# A nanobody against a DsrE family protein

Target, a DsrE family protein: MSSKLLVIIASGERETARTGLMYARNALRNGWMEDVKVVFFGPSESLVVEDDEVAGMARDVALAGESFACKAISDREGLSEGIGRLGVKVEYVGSIISNLIKDGYAPMVW

Starting nanobody: DVQLQESGGGLVQAGGSLRLSCAASGSTSSIIIMGWWRQAPGKEREFVARIRRGGRTGLADSVKGRFTISIDSAENTLALQMNRLKPEDTAVYYCFALNDDPYWGQGTQVTVSS

The two are predicted to dock like this:
């Protein structure tokens, strides 16, 4: 069974995204998993820039572990600089997600 | 209230080595992660290496095989051994510590000439 986790935060629903980020932050800080990667992919990319609490949680997660956001969406929406300031890498995430799953990361989507 | 002081930065030729140190003081018993981030001019600060309580380490892909992170828990001193340095490694390197709050050092400049 995998002890490596891929947390995809897709939802633009504030409480859903917060819950996913809360879990990721706790898992990273408490060492519950061998590794935790976080990917922002979807409406969450606007939310993470625009909502101060979600932005703060994203920053906390990026400090404790590796985080990515989809470049295609963030560039299209003009969000890339704001996302980058949180410590989140703006990258084309399709291959990143696929390769992590192939490397044994268990995916969960919020 | 954790204080971090970096040392060991400087100018080095490509292919060379440097060892960065970071001395931690203050309320250090609650630290769960220590590490290094770097920032090149005009770029975002990026992750380089971290070490968790318990000794598990993580390195950025760009430095795997070249950099080694270690900690002397008796001295609360974090080290980053940087080998086979490249011009692309030129940046200000920041020591980082995390408990409930993040703590940053002042940064030390590493310049790799070709």
């Amino acid at each position: 069974m995998s002890s490596k986790l891929l947390v995809i935060i897709a939802s633009g629903e504030r409480e859903t995204a917060r819950t996913g980020l809360m879990y990721a932050r706790n898992a990273l800080r408490n060492g519950w998993m061998e590794d935790v990667k976080v990917v922002f992919f979807g409406p969450s990319e606007s939310l993470v820039v625009e909502d101060d609490e979600v932005a703060g949680m994203a920053r906390d997660v990026a400090l404790a572990g590796e985080s990515f956001a989809c470049k295609a969406i963030s560039d299209r929406e003009g969000l890339s600089e704001g996302i980058g300031r949180l410590g989140v890498k703006v990258e084309y995430v399709g291959s990143i997600i696929s390769n992590l799953i192939k490397d044994g990361y268990a995916p969960m989507v919020w | 209230d954790v204080q971090l002081q970096e040392s060991g930065g400087g100018l080095v030729q490509a292919g060379g080595s440097l060892r960065l140190s970071c001395a931690a003081s203050g309320s250090t018993s609650s630290i769960i992660i220590m590490g290094w981030w770097r920032q090149a001019p005009g770029k975002e600060r990026e992750f380089v290496a971290r070490i968790r309580r318990g000794g598990r380490t993580g390195l950025a892909d760009s430095v795997k095989g070249r950099f080694t992170i270690s900690i002397d828990s008796a001295e609360n001193t974090l080290a980053l051994q940087m080998n086979r340095l490249k011009p692309e490694d030129t940046a200000v390197y920041y020591c980082f510590a995390l408990n409930d709050d993040p703590y940053w050092g002042q940064g030390t400049q590493v310049t790799v000439s070709s």

Nothing was measured in a lab: every structure and outcome here is a computational prediction.

## The CDR3 and CDR2 loops

Round 1 made F96T in the nanobody's CDR3 (numbering is sequential along each chain). The starting design had no reliable pose, so Phe96 had no assignable partners. The mutation was predicted to be deleterious. The variant's placement was also uncertain, leaving the result unexplained, and the start remained the working design.

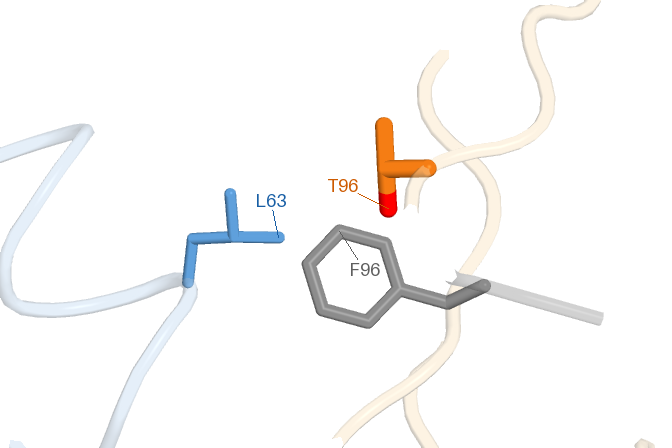
F96T beside target Leu63, with the old side chain gray, the new one orange and target residues blue. These views use one predicted model apiece and draw its polar contacts as dashes; the text follows the consensus of the predictions, so the two can differ.

Round 2 combined R56A in CDR2 with F96W, again without known contacts for the old residues. The pair was predicted to destabilize the complex and was dropped. No trustworthy pose emerged, and neither mutation could be blamed alone.

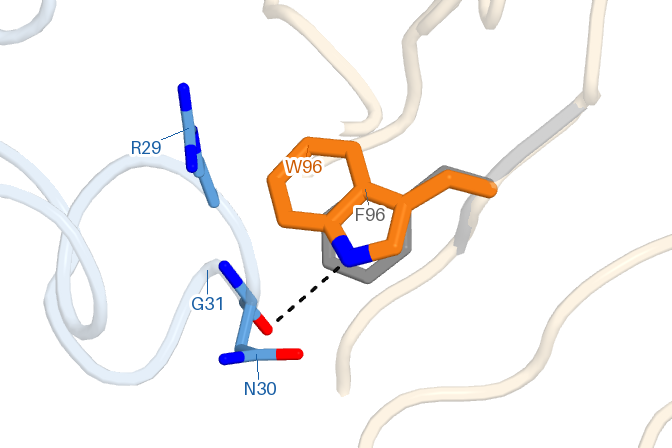
F96W near target Arg29, Asn30 and Gly31, with the old binder laid onto the new pose.

Round 3 changed the nanobody's Arg56, its partners still unknown, through R56F. This was predicted to stabilize the complex and became the working design. A defined pose appeared, with Phe56 against target Gly31, Met33 and Glu34. A flat, nonpolar ring probably suited this loop, where glycine leaves the backbone exposed.

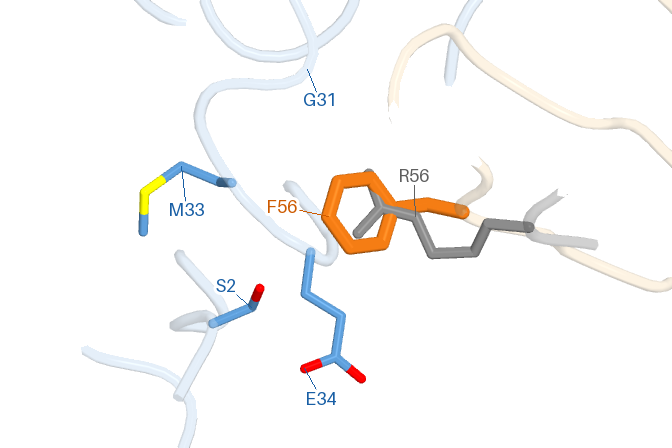
R56F with target Gly31, Met33 and Glu34.

Round 4 introduced P102V at a CDR3 proline with no consistent target contact. It was predicted to be strongly deleterious and was discarded. The pose became uncertain. Contacts did not explain this, though proline's restricted backbone may have held the loop in shape.

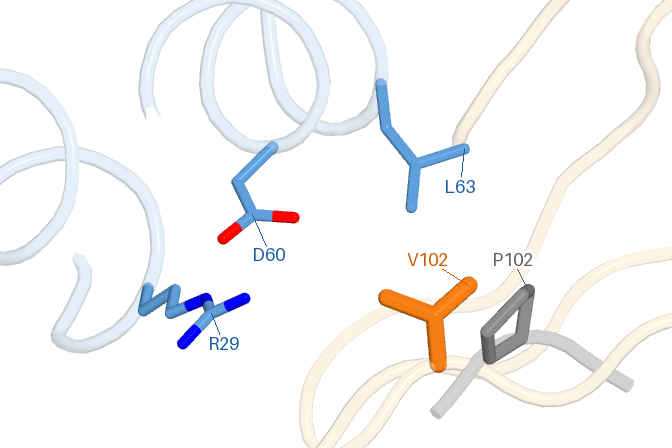
P102V near target Arg29, Asp60 and Leu63.

## Facing target Ala64 and the Gly31 loop

In round 5, I33L altered the CDR1 isoleucine resting on target Ala64. Predicted to destabilize the complex, it was not kept. Leu33 still met Ala64, as the nanobody's Leu98 now did, but its Arg52 stopped packing against target Leu28. Since the two side chains are isomers, shape was the likely issue.

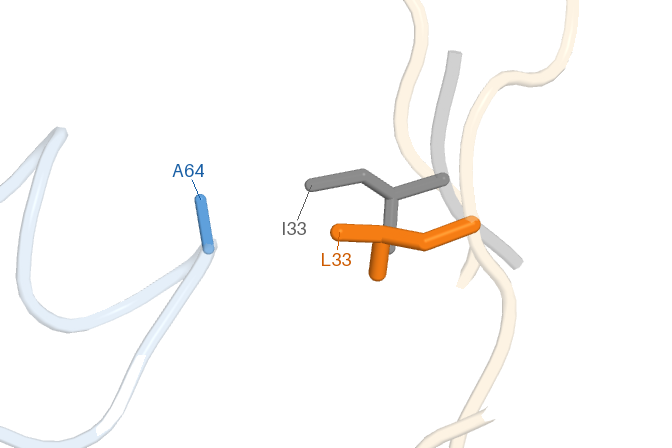
I33L beside target Ala64.

Round 6 tested F56M, replacing the ring that covered target Gly31, Met33 and Glu34. The mutation was predicted to be deleterious, so Phe56 stayed. The model no longer placed the nanobody reliably, suggesting that a flexible hydrophobic chain could not stand in for a rigid ring.

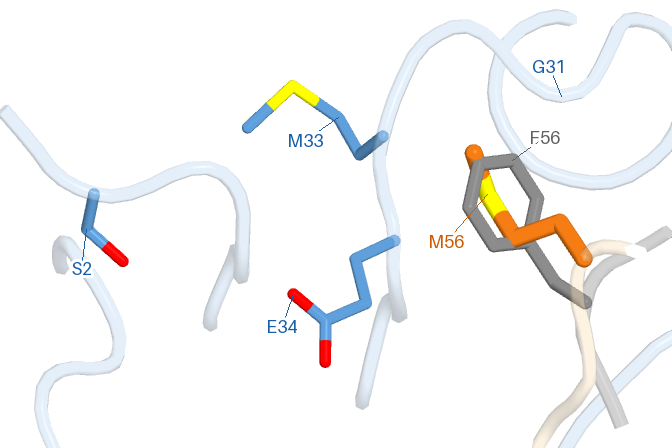
F56M with target Gly31, Met33 and Glu34.

Round 7 made R50T in CDR2. Arg50 had hydrogen-bonded to the backbone of target Ala64 and lain against Ala64 and Gly65. The change was predicted to be neutral and was not adopted. Thr50 only grazed Ala64, but the pose shifted, bringing framework Trp37 onto target Ala62, Leu63 and Gly87. That packing may have offset the loss.

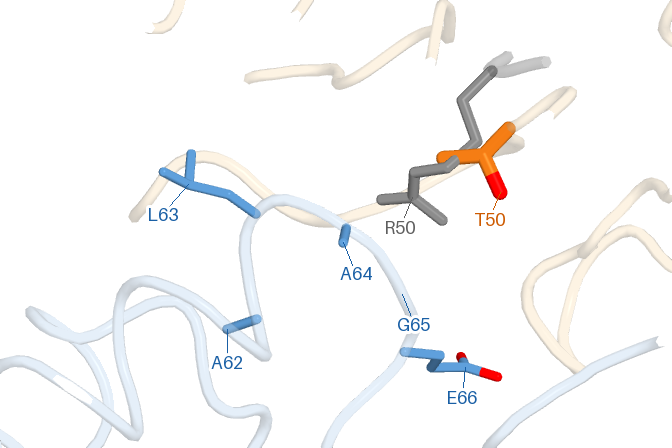
R50T beside target Leu63, Ala64 and Gly65.

Round 8 paired F56Y with D100G. Phe56 had covered the target's Gly31 loop, while Asp100 in CDR3 had only brushed target Arg29. Together they were predicted to destabilize the complex greatly, and both were dropped. No dependable pose remained. An awkward hydroxyl, a looser CDR3 or both could have been responsible.

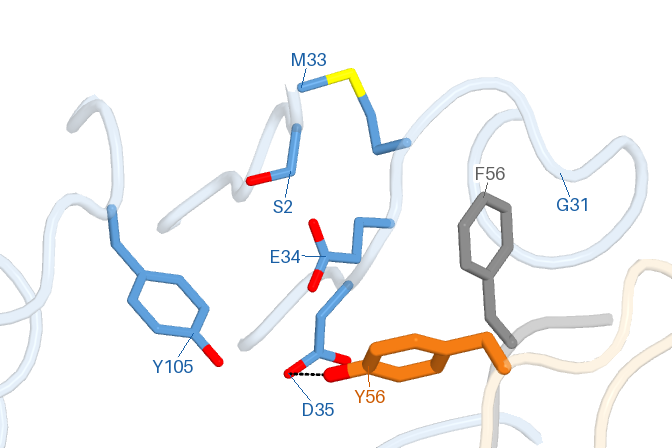
F56Y with target Gly31, Met33, Glu34 and Asp35.

## Around target Arg29 and Leu28

Round 9 lengthened the nanobody's Asp100, at the fringe of target Arg29, with D100E. The effect was predicted to be neutral, and the working design stood. Glu100 also just skimmed Arg29, while framework Trp37 gained contact with target Leu63. Preserving the charge at a peripheral position probably changed little.

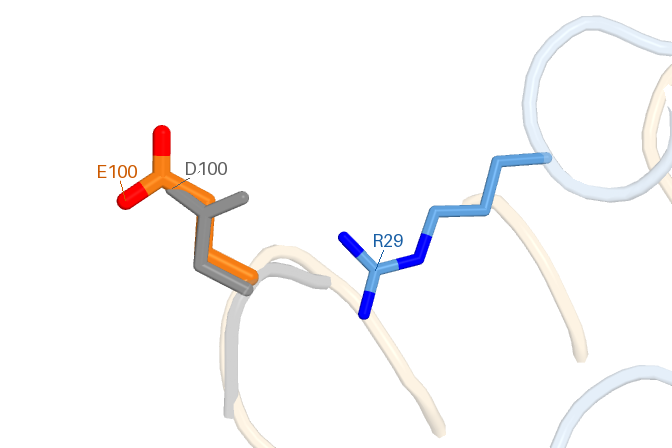
D100E near target Arg29.

Round 10 made N99F next door, where Asn99 had lightly touched target Arg29. This was predicted to be highly deleterious and was set aside. The pose lost its definition. So slight a contact could hardly explain that, but a bulky ring may have disturbed CDR3's conformation.

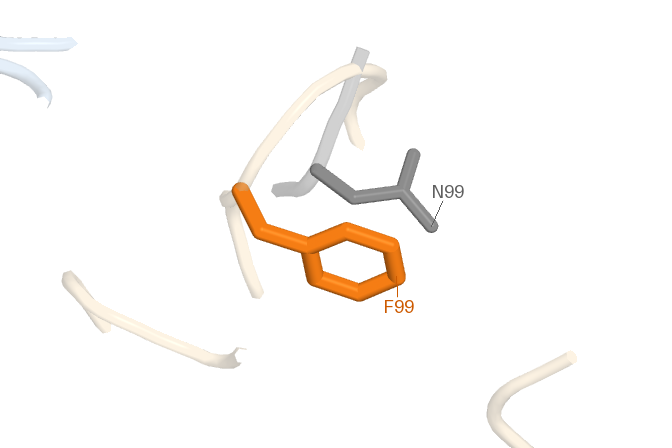
N99F, with no target residue close enough to be drawn.

Round 11 combined R52M with D100W. Arg52 in CDR2 had hydrogen-bonded to the backbones of target Leu28, Met33 and Glu34 and packed against Leu28, whereas Asp100 had grazed Arg29. A large destabilization was predicted, so neither was kept. The variant had no reliable pose. Methionine cannot make those side-chain bonds, but the bulky tryptophan could equally have been the cause.

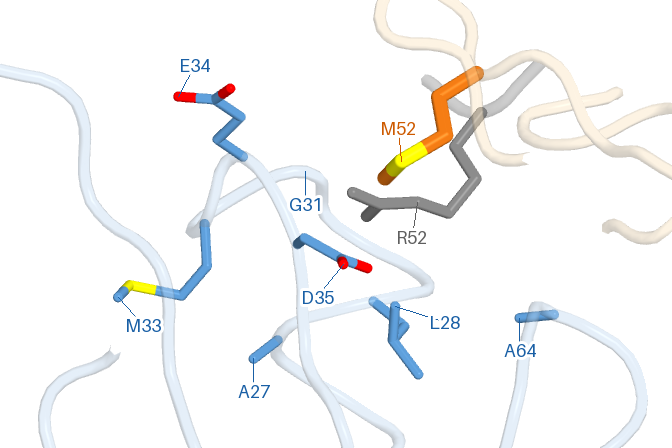
R52M with target Leu28, Met33 and Glu34.

## CDR1 and CDR2 along the target's helices

Round 12 put I33R at the nanobody's contact with target Ala64. It was predicted to destabilize the complex severely, and Ile33 was retained. The nanobody's placement became uncertain. A long, charged side chain was probably a poor match for this small nonpolar patch.

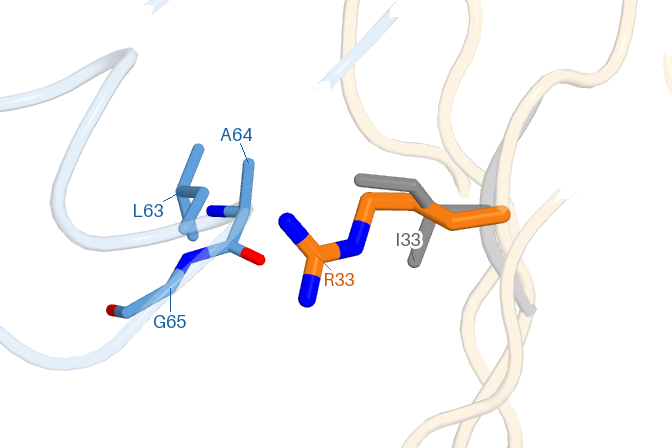
I33R near target Leu63, Ala64 and Gly65, with the variant laid onto the earlier pose.

Round 13 introduced G54K in CDR2, where glycine had made no lasting target contact. The mutation was predicted to be beneficial and joined the working design. Lys54 lay against target Gly31 and hydrogen-bonded to its backbone, probably extending the hold on the loop that Phe56 already covered.

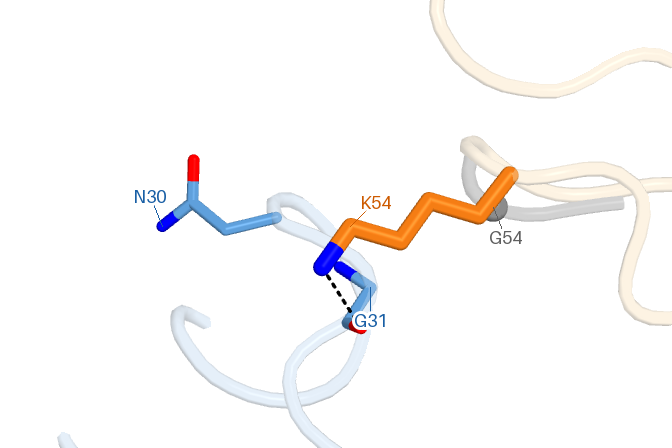
G54K beside target Asn30 and Gly31.

Round 14 brought together I33Y and L98E. Ile33 had rested on target Ala64, and Leu98 in CDR3 had made glancing contact with Arg29. The combination was predicted to be strongly deleterious and was abandoned. With no credible pose, crowding by tyrosine could not be separated from the cost of a charge near the target's nonpolar residues.

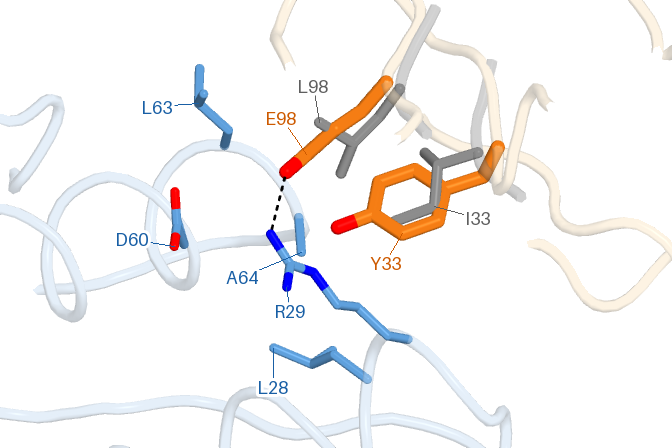
I33Y and L98E near target Leu28, Arg29, Leu63 and Ala64.

Round 15 replaced two CDR2 arginines through R52T and R53N. Arg52 had packed on target Leu28 and made the backbone bonds described above, while Arg53 had leaned on Asn30. The pair was predicted to stabilize the complex, and both were carried forward.

Thr52 only brushed Leu28, and Asn53 had no steady partner, but the pose shifted. The nanobody's Ile33 reached target Leu28, framework Phe47 met Ala64, and Trp37 hydrogen-bonded to the Leu63 backbone. Its Arg50 and Lys54 lost their packing on target Gly65 and Gly31, respectively. Shorter side chains may have let the nanobody settle more favorably, though neither mutation could take sole credit.

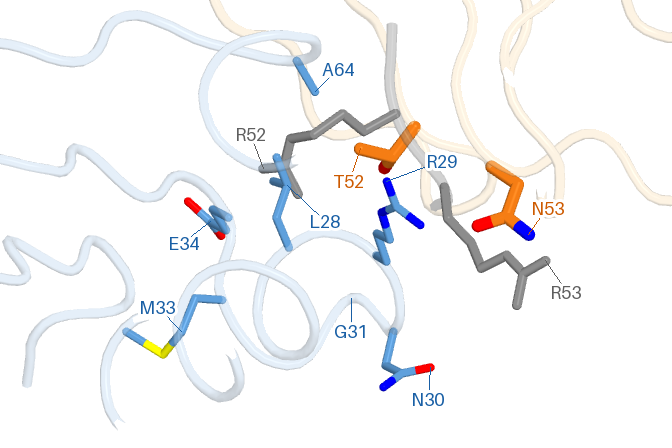
R52T and R53N with target Leu28, Asn30, Met33 and Glu34.

## The Leu63 patch and the interface rim

Round 16 combined I33F with L98G. Ile33 had spanned target Leu28 and Ala64, and Leu98 by then lay on Arg29 and Leu63. The pair, predicted to be very deleterious, was rejected. Phe33 kept both partners and added Arg29, but Gly98 had no consistent contact. The nanobody's Arg50 left target Leu28, Phe56 left Met33 and Glu34, and Asp100 approached the like-charged target Asp60. Lost packing and repulsion probably outweighed the ring's extra contact.

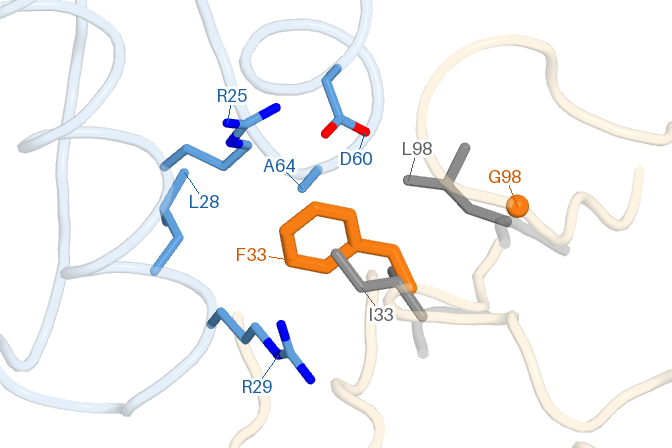
I33F and L98G near target Leu28, Arg29, Asp60 and Ala64, with the old binder laid onto the new pose.

Round 17 made L98I alone, at the residue touching target Arg29 and Leu63. It was predicted to be beneficial and entered the working design. Ile98 kept Leu63 but released Arg29, while the nanobody's Thr52 packed against target Leu28. Branching nearer the backbone may have improved the fit while preserving the hydrophobic contact.

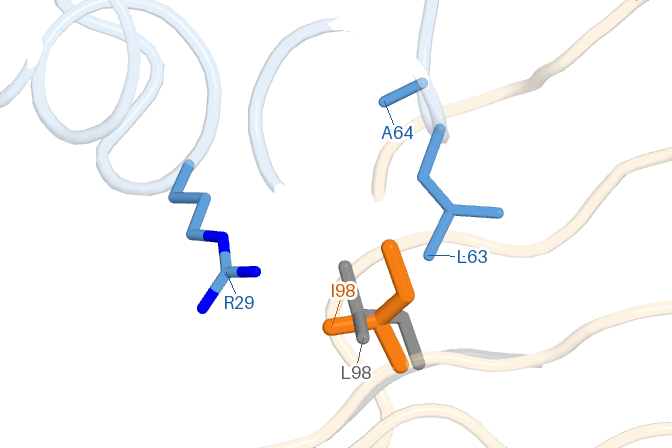
L98I with target Arg29, Leu63 and Ala64.

Round 18 used I33V to trim one carbon from the side chain bridging target Leu28 and Ala64. This was predicted to destabilize the complex greatly and was not kept. Val33 only skimmed Arg29 and Ala64, and the pose moved. The nanobody's Thr52 traded target Leu28 for Arg29, Phe56 traded Met33 for Asn30, and Lys54 hydrogen-bonded to Asn30, while Arg50 lost its salt bridge to Asp35. Isoleucine's exact length and shape apparently helped seat the whole interface.

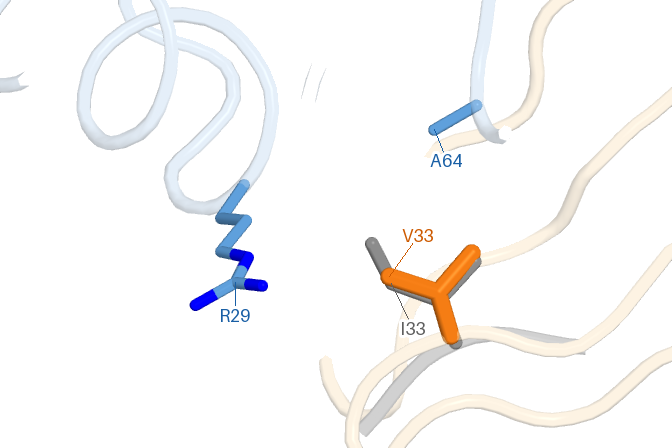
I33V near target Arg29 and Ala64, with the old binder laid onto the new pose.

Round 19 paired K54D with L59N in CDR2. Lys54 had been lightly touching target Asn30 and Gly31, and Leu59 had grazed Glu66. The mutations were predicted to be deleterious and were dropped. Both new residues kept those faint contacts, with Asn59 also brushing target Lys37, so contacts did not explain the outcome.

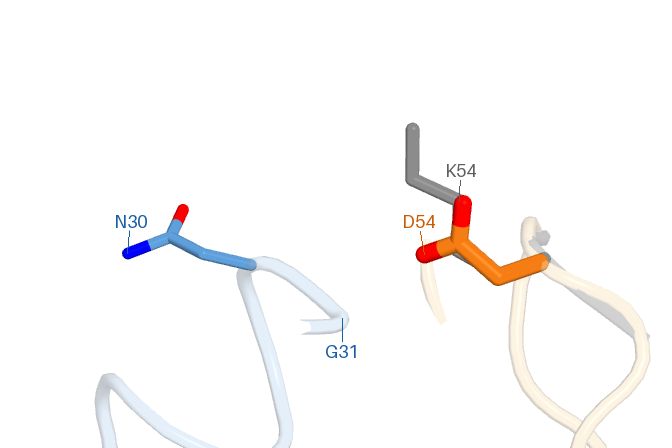
K54D beside target Asn30 and Gly31.

## What this target wants from a binder

The best design carried R52T, R53N, G54K, R56F and L98I. It had a confidently modelled interface and was predicted to form a far more stable complex than the start.

Final nanobody: DVQLQESGGGLVQAGGSLRLSCAASGSTSSIIIMGWWRQAPGKEREFVARITNKGFTGLADSVKGRFTISIDSAENTLALQMNRLKPEDTAVYYCFAINDDPYWGQGTQVTVSS

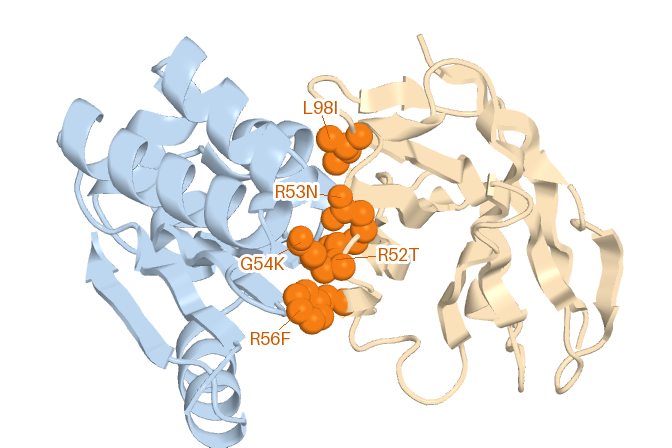
The final complex, with the target pale blue, the binder pale orange and side chains differing from the start as orange spheres.

The predictions favored hydrophobic cover for target Leu63, supplied by the nanobody's Trp37, Phe96, Ile98, Pro102 and Trp104. They favored isoleucine at binder position 33, bridging target Leu28 and Ala64, and phenylalanine at 56, over target Gly31, Met33 and Glu34. Framework Phe47 covered target Ala64 through Glu66.

Polar contacts complemented this packing. The nanobody's Arg50 formed a salt bridge with target Asp35 and bonded to the Glu34 and Ala64 backbones, although threonine was tolerated there in an earlier pose. Lysine was preferred to glycine at binder position 54, and the smaller Thr52 and Asn53 were favored as a pair.

The predictions argued against leucine, valine or arginine at binder position 33, methionine at 56, threonine at 96, phenylalanine at 99 and valine at 102. Overall, they favored precisely shaped nonpolar side chains over added bulk, and left CDR3 little room for change even where it made scant contact with the target.